# Shaping a nanobody against a chagasin domain

How can a binder grip a surface that mixes greasy side chains, exposed backbone and charged groups? It has to cover the nonpolar parts while finding partners for the polar groups it buries. Here the target is a bacterial proteinase inhibitor I42 chagasin domain-containing protein, and the binder is a nanobody. All structures and binding effects below are computed, not measured.

Target: MAEINPIVVMGVAGKVVDLPVAQGPATGYSWVLDLPPGVVRVEDAPAKQSDSEKLLGASASGAMRVVAPKGNYRLTARLVRPWEPDNPATTMLIDLVIG

Starting nanobody: QVQLVESGGGLVQPGGSLRLSCAASGSLGSDKLHGWYRQAPGKQRELVAHILYDGNARYADSVKGRFTISRDNAKNTVYLQMNSLKPEDTAVYYCNERKITRLGNVYVATNEDQSWGQGTQVTVSS

Predicted complex (target, then binder):
Amino acid sequence: MAEINPIVVMGVAGKVVDLPVAQGPATGYSWVLDLPPGVVRVEDAPAKQSDSEKLLGASASGAMRVVAPKGNYRLTARLVRPWEPDNPATTMLIDLVIG
Amino acid sequence: QVQLVESGGGLVQPGGSLRLSCAASGSLGSDKLHGWYRQAPGKQRELVAHILYDGNARYADSVKGRFTISRDNAKNTVYLQMNSLKPEDTAVYYCNERKITRLGNVYVATNEDQSWGQGTQVTVSS
């Protein structure tokens, strides 16, 4: 069943925003972000604490991260095999709200 | 948990107006995202509009300039004012509430822990 509403992520202008998208282990699939103008991808969160991390609110391991000015943006994340980038297994819509 | 009850739907001519209401059984709260969605026969449910406690609202492109979402905290009610209605606006309209939670260094509203109303029919027909 397709996603019926976008996930909404709320952040602050000029601050790094962790997206709810991180690469999974050994699946053969990778997440690819399609970013609108103004949204800049930065280095992913460290991939660590291999599941020992259970703190609510802690940064997600391996999370893809962006920075953007104040505004509302629609991001698309596509889960693809690297050799078939135009044939995604799934697509996630993200409404990024930067205040 | 929270109960959402929509009202205000009906049959209207093209160019007409309707105001939908969504009464919540509890406080709208600053930790909630409220929205209106619609589903036409044979189509997927789609976002029409959503609103945060601070008034930040987002609209689907197909309704921008014609629809306005608002909230009344004293009455625990979310509204959708629909103007200049077209036949393609014909659908069941649903009220939605999603909890805002922390994920890492940000706040998110996911598809978990959400509530839906039972829907109200809007039919735009000449």

Numbering is sequential along each chain, not by an antibody scheme. Each round mutates the working design, the best nanobody so far, and only predicted improvements carry forward.

## Round 1

Is N105→L + V106→M predicted to be neutral for binding?

Result: No, it is detrimental. In CDR3, N105 hydrogen-bonds to the backbone of target V16 and D18, while V106 rests on target V9 and V17. Leucine's side chain cannot form such bonds, a possible reason the variant finds no reliable pose.

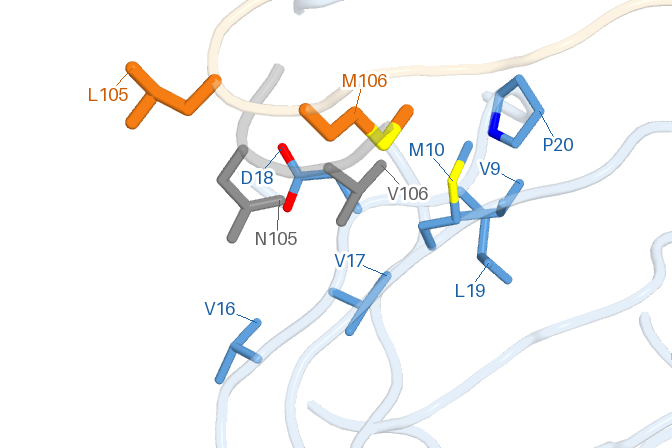
N105→L + V106→M near target V9 and V16–P20, with old side chains gray, new ones orange and target residues blue. Each close-up shows one of several predicted models, with close polar atoms joined by dashes; the text counts only contacts that most of the models share.

## Round 2

Does G104→N reduce the modelled hold on the target?

Result: Yes, it does. This CDR3 glycine only grazes target S59, yet the variant cannot be placed confidently. The loop may need glycine's small size or flexibility.

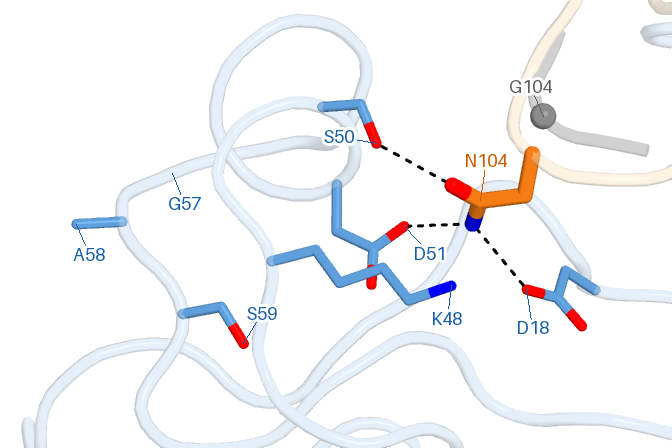
G104→N near target D18 and G57–S59.

## Round 3

Is L103→Y + Y107→L predicted to bind less or more avidly?

Result: Far more avidly, and both mutations are kept. L103 packs only against target P20, whereas tyrosine spreads across target D18, L19, P20 and A60. L107 preserves Y107's backbone hydrogen bond and packing with target M10, and binder N105 gains another bond to target D18. The ring's wider coverage is a plausible cause, though neither mutation is tested alone.

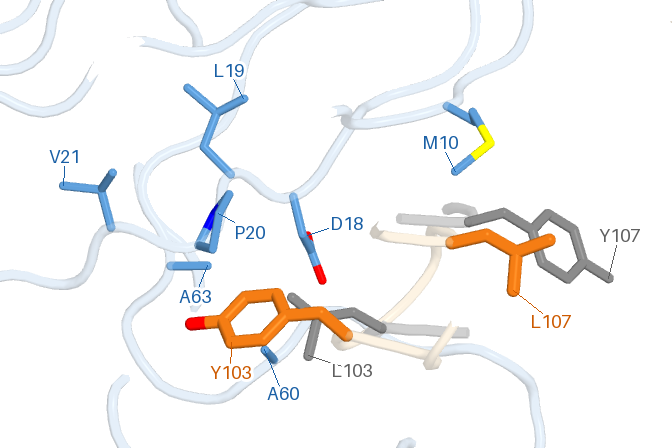
L103→Y + Y107→L beside target M10, D18–P20 and A60.

## Round 4

Would you expect N111→E to loosen the hold?

Result: Yes, the predicted hold loosens. CDR3's N111 bonds to the backbone of target N5. Glutamate also bonds to that residue and packs against it, while binder T110 gains contact with target I7. These contacts do not explain the decline.

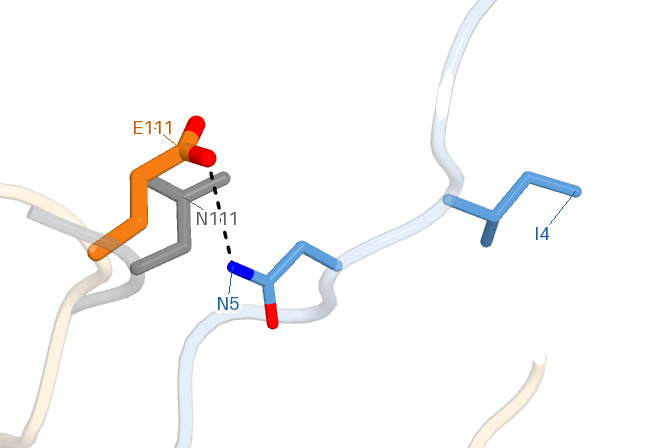
N111→E beside target I4 and N5.

## Round 5

Is Y103→I + N111→K neutral in the prediction?

Result: No, it is strongly detrimental, with no dependable pose. The ring covering target D18–P20 and A60 goes, as does the asparagine bonded to target N5. Either loss could be responsible.

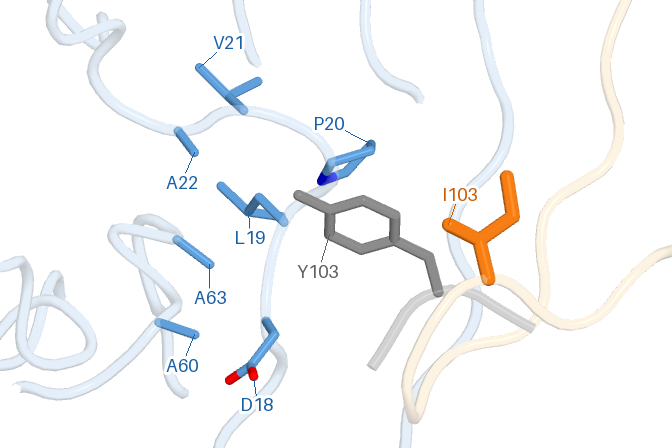
Y103→I near target D18–P20 and A60.

## Round 6

Does L107→S weaken the computed grip?

Result: Yes, it weakens. Serine keeps the backbone bond and contact with target M10, but binder N105 stops packing against target D18. A small polar side chain probably covers methionine less well.

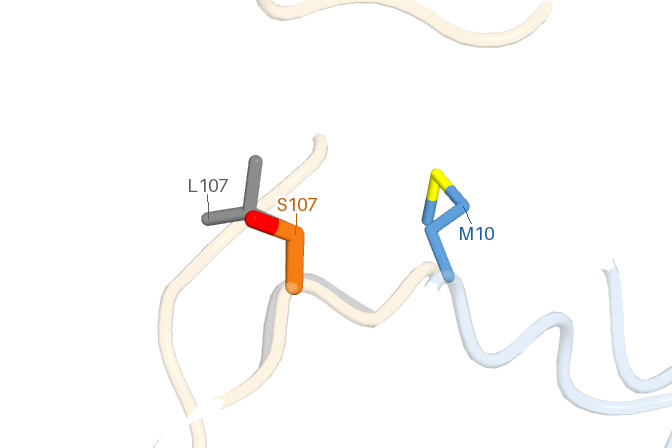
L107→S beside target M10.

## Round 7

Should N105→A + L107→I bind less or more avidly?

Result: Far less avidly, by prediction, and its placement is uncertain. Alanine removes the amide that bonds to target V16 and D18, while isoleucine branches close to the backbone that pairs with target M10. Either could upset the loop.

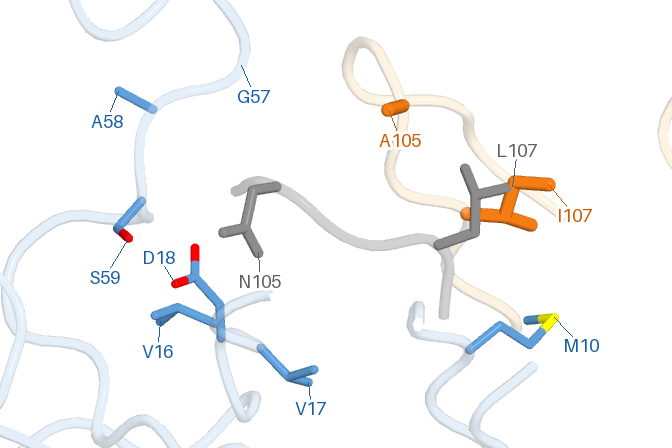
N105→A + L107→I laid onto the earlier pose, near target M10 and V16–D18.

## Round 8

Would you expect R98→I + N111→Q to loosen the hold?

Result: Yes, the modelled hold loosens greatly, and no convincing pose emerges. CDR3's R98 packs against target N5 and bonds to the backbone of target P6, a bond isoleucine's side chain cannot make. Lengthening N111 may also disturb its bond to target N5.

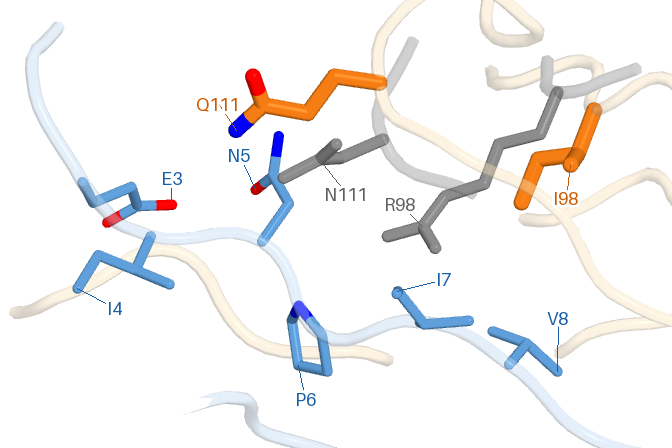
R98→I + N111→Q near target N5 and P6.

## Round 9

Is R98→L + R102→Y computed to be neutral?

Result: No, it is very detrimental, again without a trustworthy pose. R102 merely brushes target G57, so suspicion falls on losing R98's bond to target P6, although no variant isolates it.

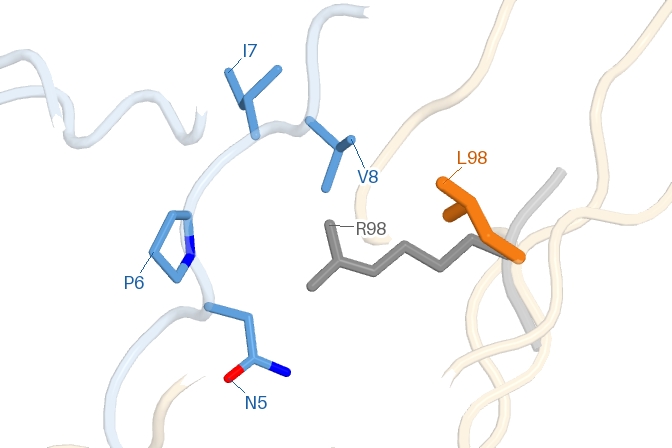
R98→L laid onto the earlier pose, near target N5–V8.

## Round 10

Does V106→S + N111→E reduce the predicted hold?

Result: No, the hold becomes firmer, and both mutations are kept. Serine gives up valine's packing on target V9 and V17, stays against target D18 and bonds to its backbone. E111 and T110 make the contacts seen in round 4. Since N111→E alone is unfavorable there, serine's hydroxyl probably supplies the gain.

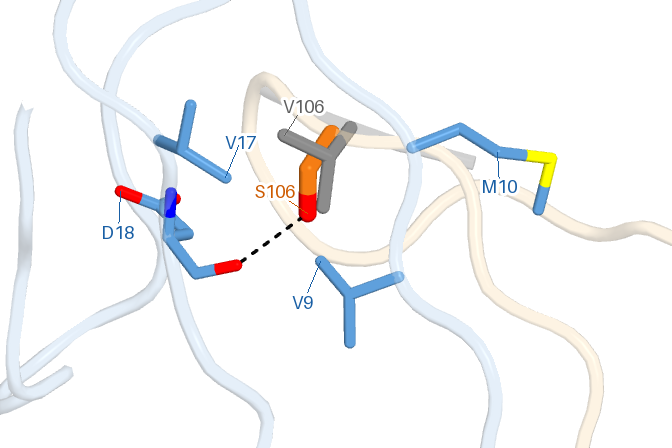
V106→S near target V9, V17 and D18.

## Round 11

Is L33→G + S106→I predicted to bind less or more avidly?

Result: Far less avidly, with no settled pose. Glycine removes the CDR1 leucine's cover over target V8, and isoleucine removes the hydroxyl bonded to target D18. Both losses may matter.

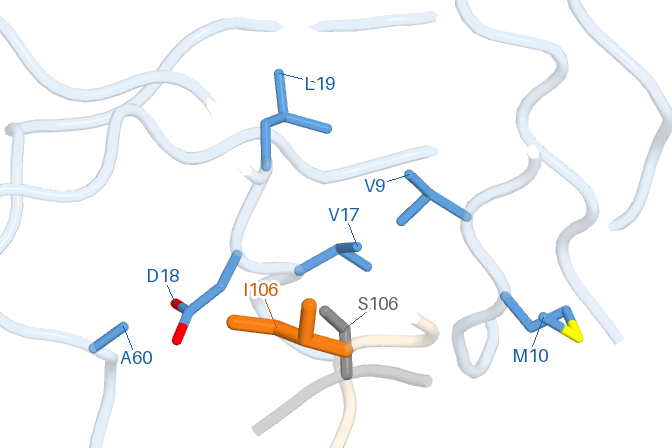
S106→I laid onto the earlier pose, near target V9, V17 and D18.

## Round 12

Would you expect L33→S + A109→E to loosen the hold?

Result: Yes, considerably, in the model. S33 loses touch with target V8. In CDR3, E109 keeps alanine's backbone pairing with that valine and adds a bond and packing. However, binder H50 loses its bond to target D95, and binder N105 its bonds to the target V16 and D18 backbone. Polar groups may be poor neighbors for this nonpolar spot.

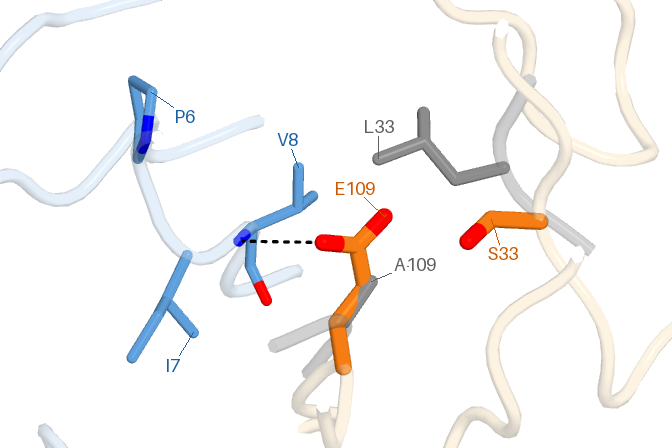
L33→S + A109→E around target P6–V8.

## Round 13

Is Y103→R + L107→Y neutral for predicted binding?

Result: No, it is highly detrimental. Arginine retains only target P20 from the ring's patch, while Y107 keeps the contacts with target M10. Binder L47 gains packing on target E3, but binder N105 loses a bond to target D18. This roughly reverses round 3, again suggesting that broad coverage at 103 matters.

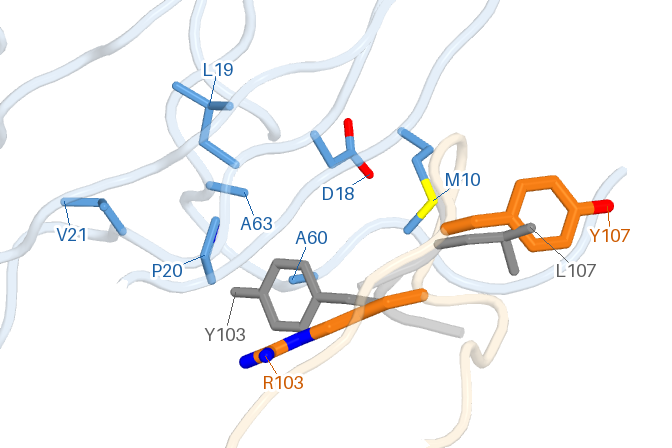
Y103→R + L107→Y beside target M10, D18–P20 and A60.

## Round 14

Does V108→T + E111→V reduce the computed hold?

Result: Yes, sharply. CDR3's V108 nestles against target V9 and P20, which the similarly shaped but polar threonine only skims. V111 still touches target N5 but forms no hydrogen bond, though binder Q114 gains one. Binder Y103 and T110 lose target A60 and I7, respectively. Both mutations plausibly mismatch their surroundings.

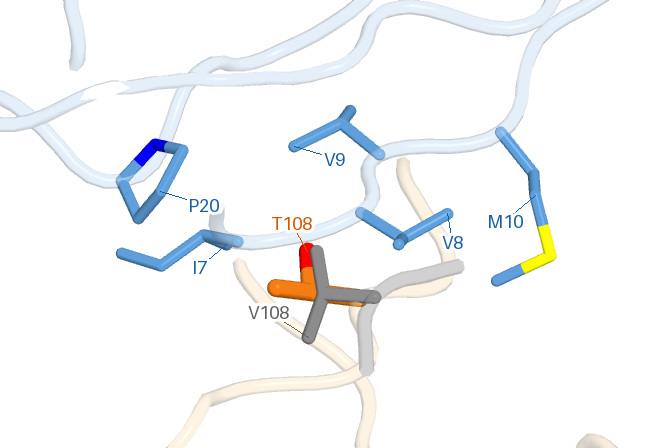
V108→T near target I7–M10 and P20.

## Round 15

Is D113→Y predicted to bind less or more avidly?

Result: About equally, so it is not kept. Neither residue at this CDR3 position makes lasting target contact. New bonds from binder D61 and R98 to target E3 and N5 bring no clear benefit.

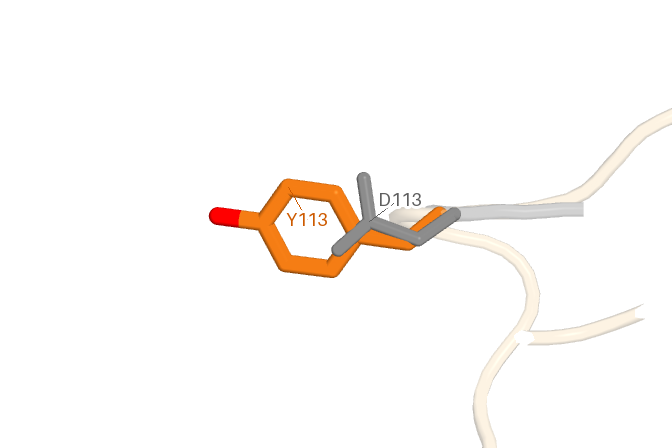
D113→Y, with no target residue close enough to draw.

## Round 16

Would you expect Y59→N to loosen the hold?

Result: No, the predicted hold tightens, and the mutation is kept. Neither residue at this CDR2 position steadily touches the target. Binder E46 gains packing on target A2 and binder D61 a bond to target E3, while binder E111 stops packing on target N5. The benefit seems indirect, and its cause is unclear.

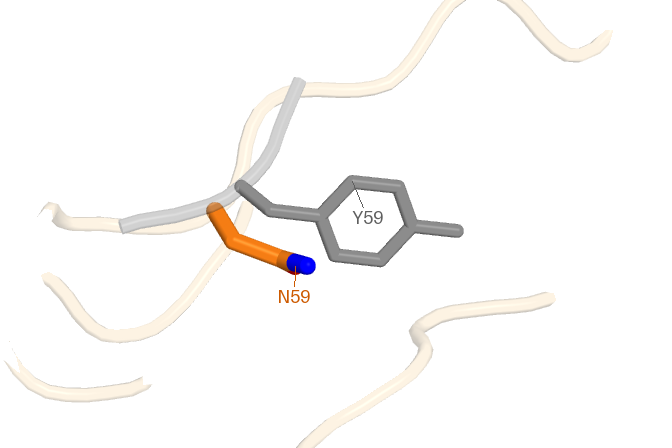
Y59→N, with no target residue close enough to draw.

## Round 17

Is I100→P + G104→L neutral in the model?

Result: No, it is severely detrimental. In CDR3, proline keeps isoleucine's contact with target M10, and leucine presses on target D18, which glycine only grazes. The pose shifts: binder Y103 reaches target A63, but framework Q44, E46 and L47 lose contacts with target A2–I4. Added bulk or stiffness may reshape the loop.

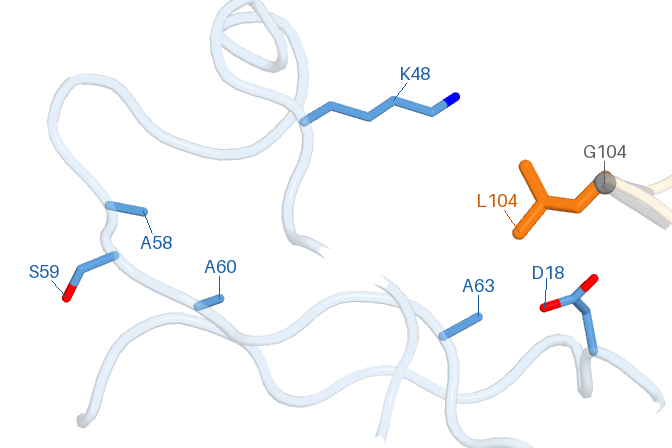
G104→L near target D18 and A58–A60.

## What this target wants

The best design comes from round 16. It carries Y59→N + L103→Y + V106→S + Y107→L + N111→E and is predicted to bind far better than the start.

Final nanobody: QVQLVESGGGLVQPGGSLRLSCAASGSLGSDKLHGWYRQAPGKQRELVAHILYDGNARNADSVKGRFTISRDNAKNTVYLQMNSLKPEDTAVYYCNERKITRYGNSLVATEEDQSWGQGTQVTVSS

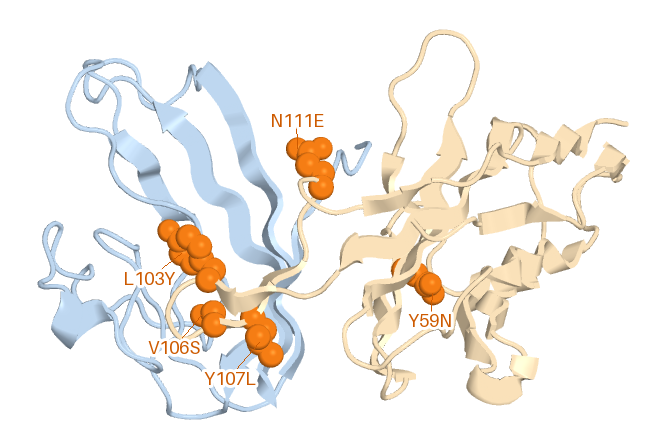
The final complex, with the target pale blue, the binder pale orange and mutated side chains as orange spheres.

The predictions favor a CDR3 that pairs its backbone with target V8 and M10 through positions 109 and 107. Nonpolar side chains surround this pairing: binder L33 on target V8, I100 and L107 on target M10, and V108 on target V9 and P20. Beside them, a broad ring at binder 103 covers target D18–P20 and A60.

Nearby target backbone appears to want polar partners: binder N105 and S106 for target V16 and D18, and binder R98 for target P6. Binder H50 and R58 engage target D95, and the framework meets target A2–I4, though mutations do not probe those contacts directly. The predictions favor N59 over tyrosine, but establish no advantage for E111 by itself.

They disfavor replacing G104, making 33, 107 or 108 polar, putting a charge at 109, and removing the hydrogen-bonding groups at 98, 105 or 106. Most of these cautions rest on paired mutations, so individual effects remain inferences.